A binder for this site on a Bacteroidales acyl-CoA thioesterase faced a mixed chemical problem. The target's strands set lysines and acidic residues beside isoleucines and valines, and an N-terminal stretch offered exposed backbone. Covering such a surface removes water from charged and greasy groups alike, and each needs a suitable partner in return.

The target sequence was: MEEIVFHHTLPIQLRFNDVDKFGHVNNTVYFSFYDLGKTEYFASVCPGVDWEKIGIVVVHIEADFVKQIFASDHIAVQTAVSKIGTKSFHLIQRVIDTETNEVKCICKSVMG

The starting binder, a nanobody, was: QVKLEESGGGLVQAGGSLRLSCAASGSTSSIFDMGWFRQAPGKEREFVADISMRGGNTYYADSVKGRFTIYRDNYKNTVYLQMNSLKPEDTAVYYCNAEDVYRAIAYWGQGTQVTVSS

Modelled complex:
């Protein structure tokens, strides 16, 4: 077996509008966390690239909601490349609690 | 721990077909996808195909699209790679792979040899 190493970690600052009236982060907001993680990762590994001109987009995304995220949680998004194809690549991401290392959700994206 | 057992490799003439199998055992509930990589002599290991254990979506390397099909058994933790129209360039050791994103672990099989003769 082989450890998957997440080379990029982005702390997430929760905003008032991220949380519903029951104190939980809305499910749709999780996807914004994944997108921020992707954007910051790409900026870090390929500085100066205009991704809009290259035309790389998310083609498919699958996610597991493992645990709810609360307004008081300290969270970060981890990102890694898992598979590289000729015209596409796969990203894997986790949202973790930075104090406990508890995994809150996981995501796989196909970029093309 | 997860163990992956490959089978179905062998020798075949160009244009022929083989079906590879990979059975996963152990703590398999958090496996997110399973698939295949291959490594030819003197080359780096390359992605061949994978299938999501969630929604069943499949992805293929361009070099095998239209010739190879990955699918899973709904009743077992087993994935199959149907390889049709085989070419000598497909000669390689084929490795089963499983990714557990929750645990941040990738599992690999021991490999099965596929040899395609002219």
């Amino acid at each position: 077996m082989e450890e998957i190493v997440f080379h990029h970690t982005l702390p997430i600052q929760l905003r008032f509008n991220d949380v519903d009236k029951f104190g939980h982060v809305n499910n749709t907001v999780y996807f914004s966390f994944y997108d921020l993680g992707k954007t910051e990762y790409f900026a870090s590994v390929c500085p100066g690239v205009d991704w809009e001109k290259i035309g790389i987009v998310v083609v498919h995304i699958e996610a597991d909601f493992v645990k709810q995220i609360f307004a008081s949680d300290h969270i970060a998004v981890q990102t890694a490349v898992s598979k590289i194809g000729t015209k596409s690549f796969h990203l894997i991401q986790r949202v973790i609690d930075t104090e406990t290392n508890e995994v809150k959700c996981i995501c796989k994206s196909v970029m093309g | 721990q997860v163990k992956l057992e490959e089978s179905g490799g062998g020798l075949v003439q160009a244009g022929g077909s083989l079906r590879l199998s990979c059975a996963a055992s152990g703590s398999t509930s958090s496996i997110f996808d399973m698939g295949w990589f291959r490594q030819a002599p003197g080359k780096e290991r390359e992605f061949v195909a994978d299938i999501s254990m969630r929604g069943g979506n499949t992805y293929y390397a361009d070099s095998v699209k239209g010739r190879f099909t990955i699918y899973r058994d709904n009743y077992k933790n087993t994935v199959y790679l149907q390889m049709n129209s085989l070419k000598p360039e497909d000669t390689a050791v084929y490795y089963c792979n499983a990714e557990d994103v929750y645990r941040a672990i990738a599992y690999w099989g021991q490999g099965t040899q596929v040899t395609v003769s002219s």

All structures and binding outcomes here were predicted by computation, and none came from an experiment. Residues are numbered sequentially along each chain, not by an antibody scheme. Every swap was made in the binder, on the best version so far, called the working design.

Trial 1 combined Phe32Val in CDR1 with Ala104Val in CDR3, and predicted affinity was far lower. Phe32 had rested against target Glu62, Ile106 and Lys108, while Ala104 shared a backbone hydrogen bond with target Ile4. The variant could not be placed reliably. Valine may have been too small at 32 or too bulky at 104, and the pair could not separate these possibilities.

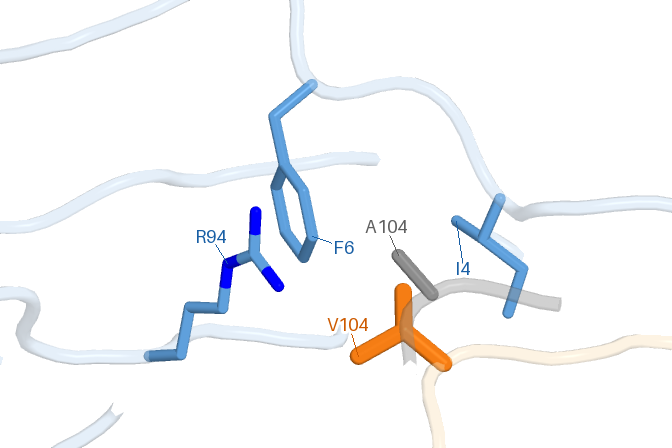
Ala104Val beside target Ile4, Phe6 and Arg94, with the old side chain gray, the new one orange and target residues blue. Here and below, any dashes link polar atoms that lie close in one sampled model; the discussion ignores those that don't recur across predictions.

In trial 2, Arg54His in CDR2 left predicted affinity about the same. Arginine had formed a salt bridge with target Asp64, which histidine scarcely reached, and the backbone of binder Gly55 lost its hydrogen bond to target Glu62. Neither interaction therefore seemed essential. Like every tie, this one left the working design unchanged.

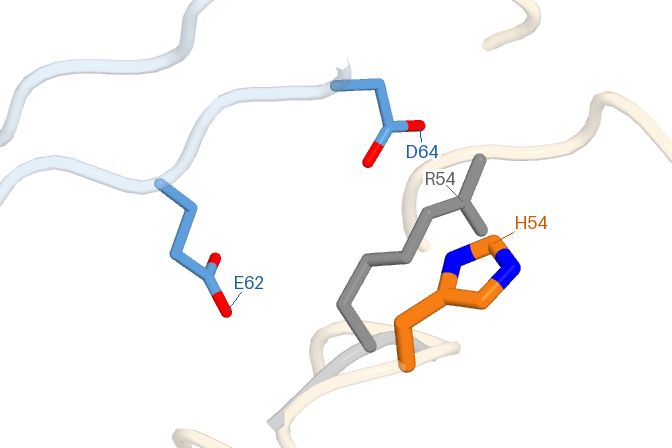
Arg54His beside target Glu62 and Asp64.

Trial 3 paired Phe32Met with Ile105Val in CDR3 and made no appreciable difference to predicted binding. Methionine met the same three target residues as phenylalanine, and valine still lay against target Met1. Binder Tyr102 and Ala104 gained contacts with target Ile106 and Phe6, respectively. A flexible nonpolar chain could apparently stand in for the ring at 32.

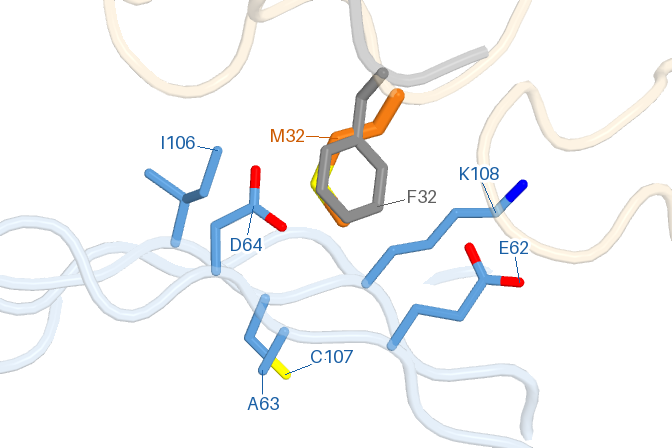
Phe32Met among target Glu62, Ile106, Lys108 and their neighbours.

Trial 4, Tyr59Asn in CDR2 with Glu99Tyr in CDR3, was predicted to improve binding. Glu99 had formed salt bridges with target Lys83 and Lys108, whereas tyrosine lay against target Ile4, Ser82 and Lys83 and hydrogen-bonded to the Ser82 backbone. Asn59 kept contact with target His90 but not Val110. Elsewhere, binder Ala104 reached target Phe6, and binder Asn57 lost its hydrogen bond to target His60.

Burying a carboxylate is costly, and binder Asp33 already served both lysines, so packing may have been worth more at 99 than another charge. Neither swap was isolated, however, and both entered the working design.

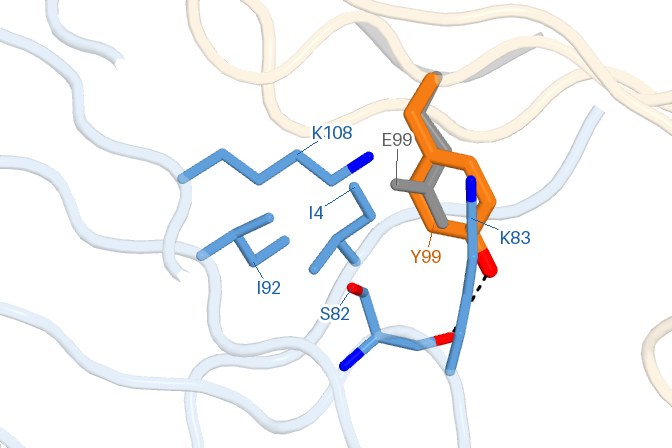
Glu99Tyr beside target Ile4, Ser82, Lys83 and Lys108.

Trial 5 introduced Phe32Trp and, in CDR3, Asn97Asp, and predicted affinity was lower. Tryptophan kept the old contacts, extended to target Ala63 and Asp64, and hydrogen-bonded to target Glu62. Asp97 turned a marginal contact with target Lys83 into a salt bridge. These gains did not explain the decline, although crowding or the cost of burying a charge might have. A richer set of contacts need not mean a more favourable interface.

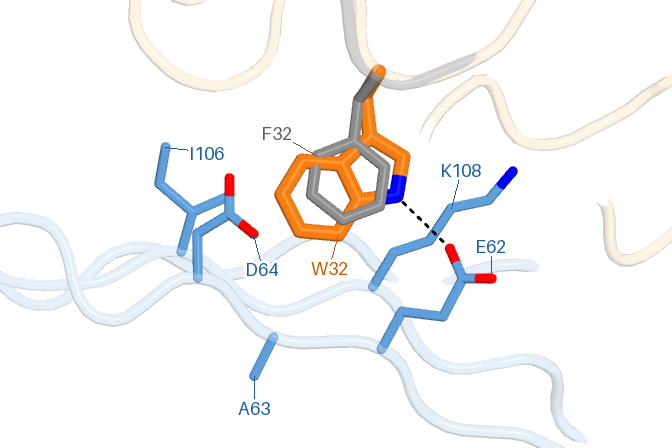
Phe32Trp among target Glu62, Ala63, Asp64, Ile106 and Lys108.

For trial 6, Ser52Asp in CDR2 and Tyr102Phe in CDR3 were predicted to impair binding severely. Ser52 had hydrogen-bonded to target Glu62. Tyr102 had touched target Val66 and Val103 and made a backbone hydrogen bond to target Arg94. No dependable complex emerged. Since phenylalanine keeps both ring and backbone, repulsion between the new aspartate and target Glu62 seemed the likelier cause, though the missing hydroxyl could have mattered.

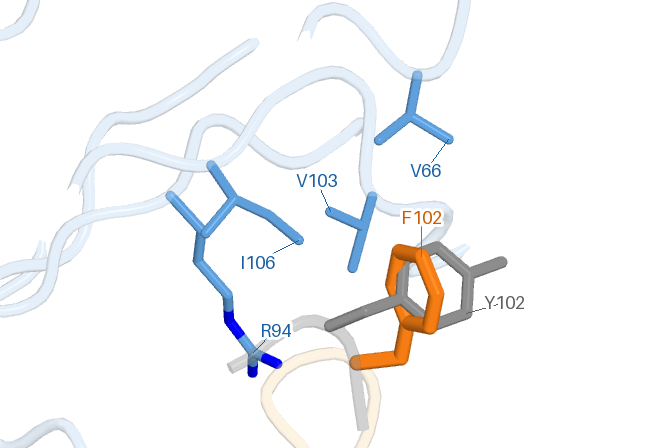
Tyr102Phe beside target Val66, Arg94, Val103 and Ile106.

Trial 7 made the single CDR1 swap Asp33Gln, and predicted affinity fell sharply. Asp33 had formed salt bridges with both target Lys83 and Lys108, and without it the binder had no convincing placement. Glutamine can hydrogen-bond, but it is longer and neutral, which suggested that these lysines needed a compact negative charge here.

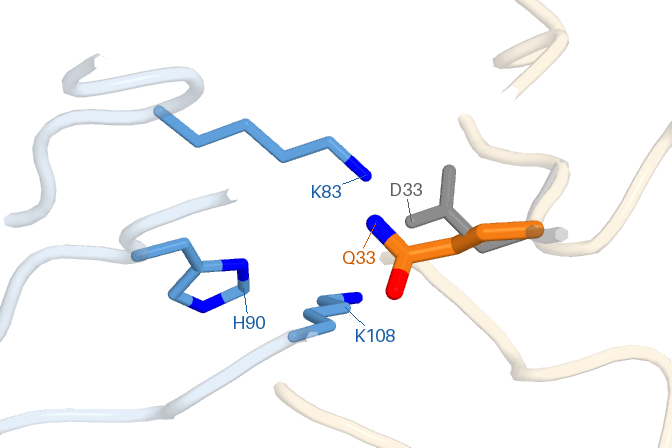
Asp33Gln laid onto the earlier design's pose, near target Lys83, His90 and Lys108.

With Tyr99Asn and Ala106Pro, both in CDR3, trial 8 gave far lower predicted affinity. Tyr99 had covered target Ile4, Ser82 and Lys83, and Ala106 had shared a backbone hydrogen bond with target Glu2. The variant's position was uncertain. Proline lacks an amide hydrogen and restricts the backbone, so it may have broken that pairing, while the short asparagine may have given up packing.

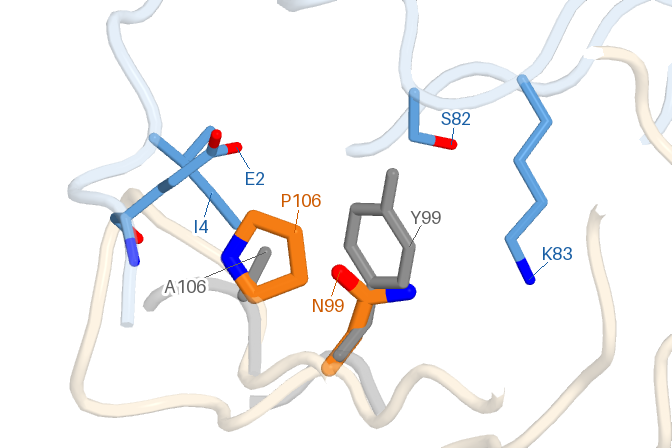
Tyr99Asn and Ala106Pro laid onto the earlier design's pose, near target Glu2, Ile4, Ser82 and Lys83.

Trial 9, Ile105Asp with Ala106Gly, was predicted to impair binding greatly. The original residues had held the target's N-terminus, through side-chain contact with Met1 and backbone pairing with Glu2. No trustworthy arrangement was found for the variant. Aspartate is a poor partner for methionine and glycine makes a loop more costly to order, so either could have loosened this grip.

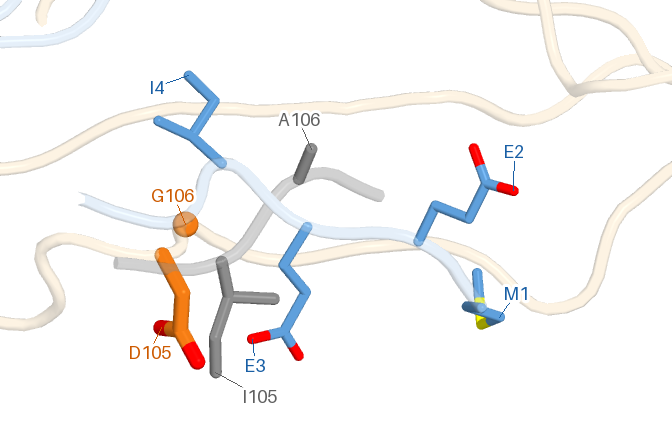
Ile105Asp and Ala106Gly along target Met1, Glu2, Glu3 and Ile4.

Trial 10 brought Asn97Leu and Arg103Gln into CDR3, and predicted affinity was much lower. Before and after, position 97 only grazed target Lys83 and position 103 only grazed target Arg94. The contacts left this large loss unexplained.

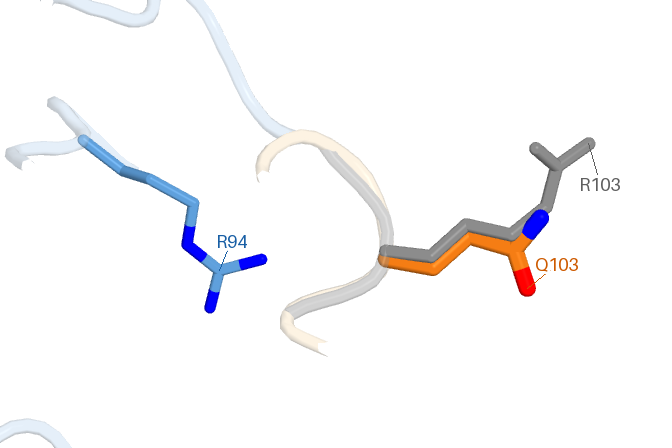
Arg103Gln near target Arg94.

In trial 11, Tyr99Gln alone was predicted to improve binding. Glutamine stayed against target Lys83 but gave up tyrosine's contacts with target Ile4 and Ser82, while binder Ala106 gained contact with that isoleucine. A slimmer neutral side chain may have let the loop settle more comfortably. The working design now carried Gln99 alongside Asn59.

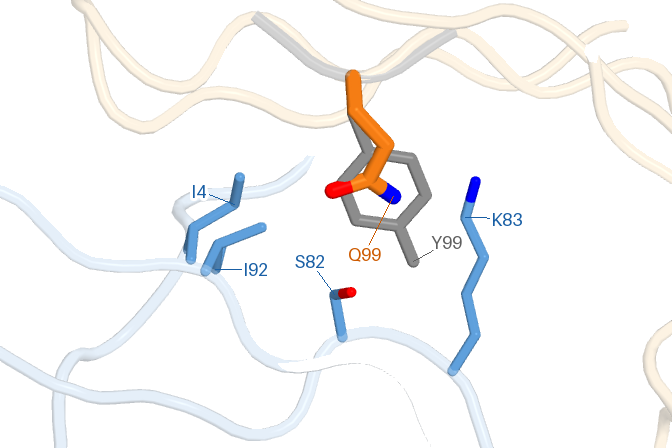
Tyr99Gln beside target Ile4, Ser82, Lys83 and Ile92.

Trial 12 combined Gln99Ile with Val101Ile, also in CDR3, and predicted affinity was higher. Ile99 touched target Ile4 as well as Lys83, whose long hydrocarbon stem can support nonpolar packing. Ile101 met target Ile92, Arg94 and Ile106, as valine had, but with an extra carbon. Better filling of this greasy region was a plausible reason, though neither swap could be credited alone. Both were carried forward.

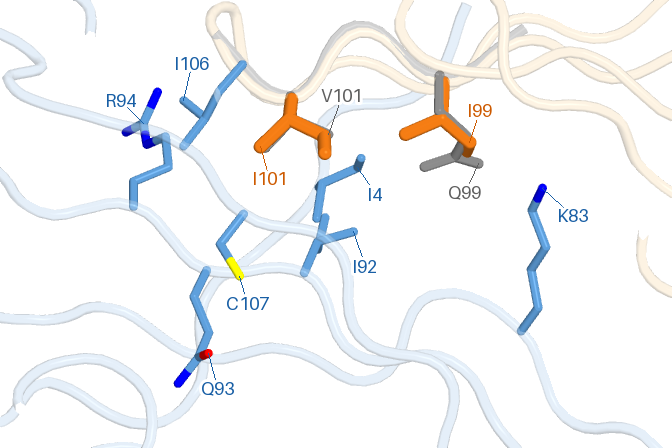
Gln99Ile and Val101Ile among target Ile4, Lys83, Ile92, Arg94 and Ile106.

Trial 13, Arg103Lys, left predicted affinity essentially level. Both side chains were positive and made only glancing contact with target Arg94, so little had changed chemically.

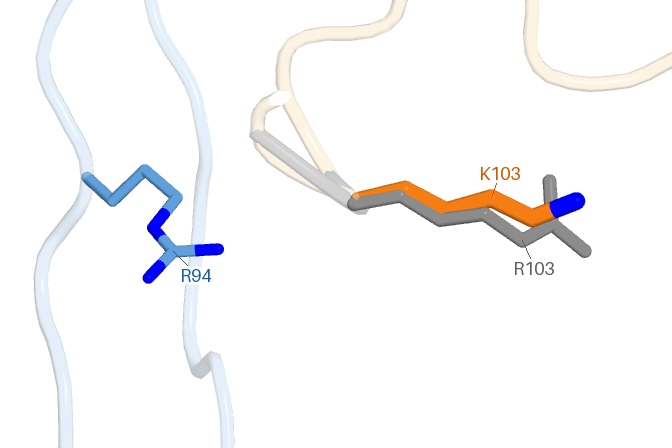
Arg103Lys near target Arg94.

In trial 14, Asn57Ser in CDR2 and Ala106Phe were predicted to impair binding. Asn57 had leaned on target His60, whereas serine hydrogen-bonded to target His60 and Glu62. Phe106 kept the backbone pairing and spread over target Glu2, Ile4 and Ser82. Meanwhile, binder Ile99 lost its packing against target Ile4, as did binder framework residue Asp62 against target Lys87. The large ring may have shifted its neighbours, but serine's part remained unknown.

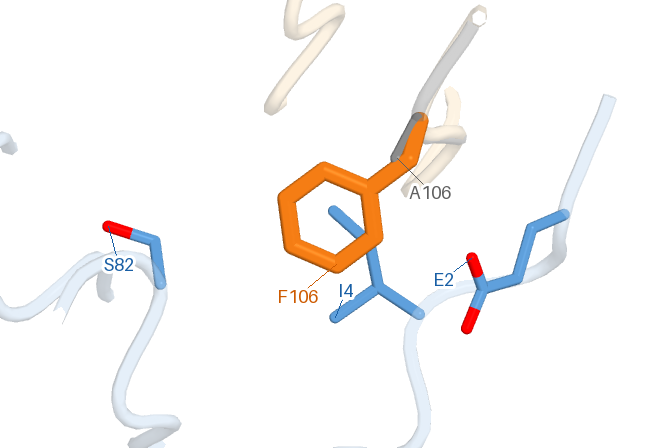
Ala106Phe beside target Glu2, Ile4 and Ser82.

Trial 15 joined Arg54Lys to Arg103Lys, with little change in predicted binding. Lys54 preserved the salt bridge to target Asp64, though not arginine's packing against it, and Lys103 remained at the fringe of target Arg94. Both swaps conserved charge, consistent with the tie.

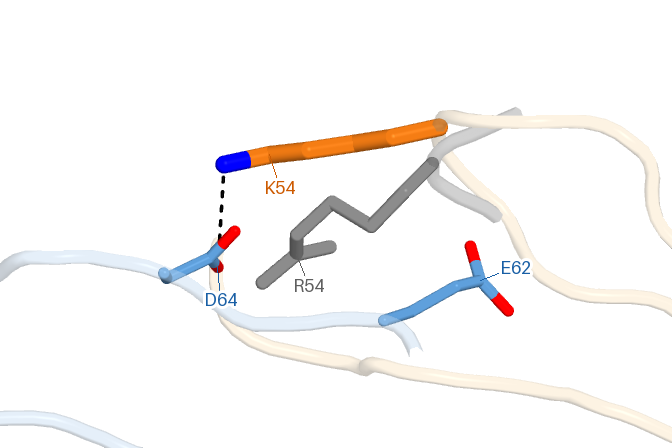
Arg54Lys beside target Glu62 and Asp64.

For trial 16, Asp33Leu with Ser52Lys, predicted affinity was far lower. Leucine could not reproduce the salt bridges to target Lys83 and Lys108, and a long cation replaced the small serine that had bonded to target Glu62. The complex could not be modelled with confidence. Losing Asp33 might have sufficed, as in trial 7, so the effect of Lys52 stayed unresolved.

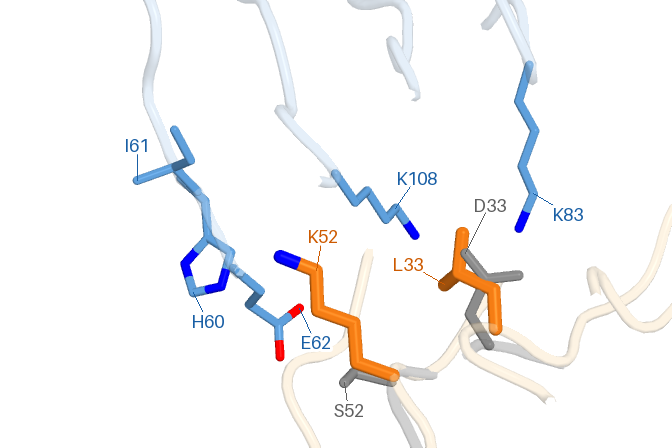
Asp33Leu and Ser52Lys laid onto the earlier design's pose, near target His60, Glu62, Lys83 and Lys108.

Trial 17 tested Asn57Lys and Ile105Phe, and predicted affinity held about steady. Lysine lay against target His60 as asparagine had. Phenylalanine kept contact with target Met1 and added Glu3, while binder Ile99 lost touch with target Ile4. Both positions seemed to accept larger residues, and the tie suggested that the lost Ile99 contact did not by itself explain trial 14.

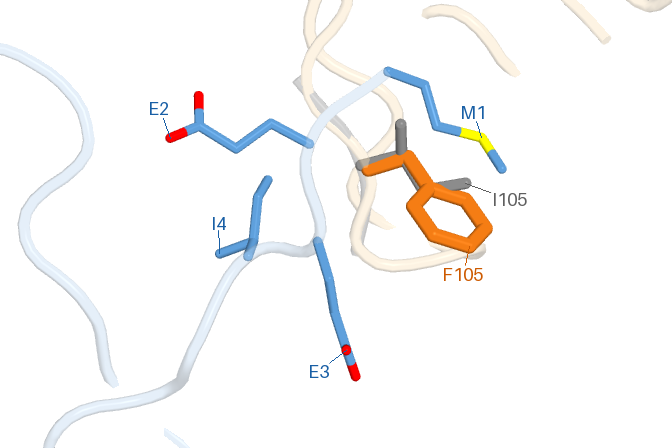
Ile105Phe along target Met1, Glu2, Glu3 and Ile4.

In trial 18, Asp33Ala and the CDR2 swap Gly55Thr were predicted to impair binding heavily. Alanine removed the charge facing target Lys83 and Lys108, while Gly55 had only brushed target Glu62. No reliable binding position remained. The loss again fitted a need for Asp33, although threonine could also have strained a loop shaped around glycine.

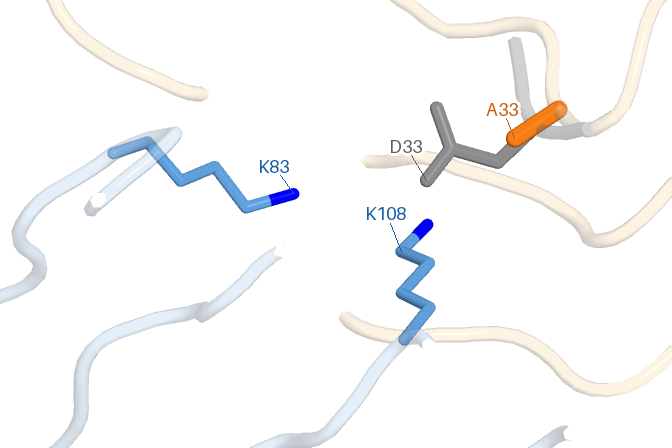
Asp33Ala beside target Lys83 and Lys108.

Trial 19 combined Arg54Gly with Ala104Met, and predicted affinity dropped steeply. Arg54 had paired with target Asp64, and Ala104 had bonded to the backbone of target Ile4 while touching Phe6. The new contacts could not be established. Because histidine at 54 had lost the salt bridge without penalty, crowding by methionine or added flexibility from glycine seemed a better explanation.

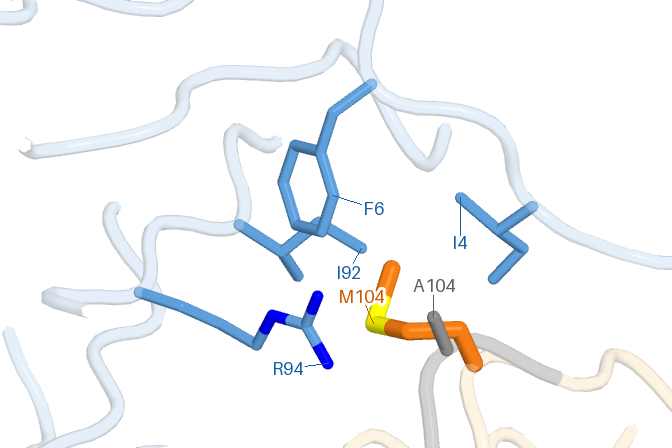
Ala104Met among target Ile4, Phe6, Ile92 and Arg94.

The best design overall was the working design from trial 12, which differed from the start by Tyr59Asn, Glu99Ile and Val101Ile. Its predicted affinity was far higher than the starting nanobody's, and its interface was modelled with confidence.

Its sequence was: QVKLEESGGGLVQAGGSLRLSCAASGSTSSIFDMGWFRQAPGKEREFVADISMRGGNTNYADSVKGRFTIYRDNYKNTVYLQMNSLKPEDTAVYYCNAIDIYRAIAYWGQGTQVTVSS

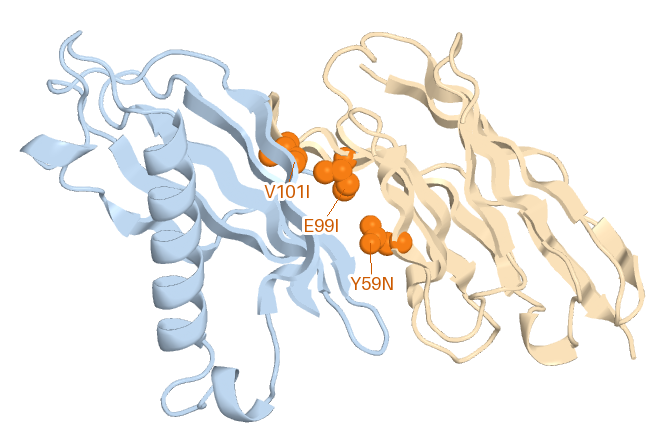
The whole final complex, with the target pale blue, the binder pale orange and the side chains of Asn59, Ile99 and Ile101 as orange spheres.

Taken together, the predictions favoured a binder that met target Lys83 and Lys108 with well-placed acids. Binder Asp33 had the clearest support, since every variant lacking it fared far worse, and Asp50 shared those lysines but was never varied. At binder position 99, glutamine was preferred to tyrosine, and isoleucines at 99 and 101 together did better still, covering target Ile4, Ile92 and Ile106. The predictions also favoured keeping alanine at binder positions 104 and 106, whose backbones paired with the target's N-terminal stretch, with a nonpolar residue at 105 against target Met1. Phenylalanine or methionine suited position 32, and the best design retained Ser52 opposite target Glu62 and Tyr102 against the target's valines. Position 54 accepted histidine or lysine, and 103 accepted lysine.

The clearest thing to avoid was removing the charge at 33. With less certainty, because these swaps came in pairs, the predictions also disfavoured acids at 52, 97 or 105, valine or tryptophan at 32, larger residues at 104, proline, glycine or phenylalanine at 106, and Leu97 together with Gln103.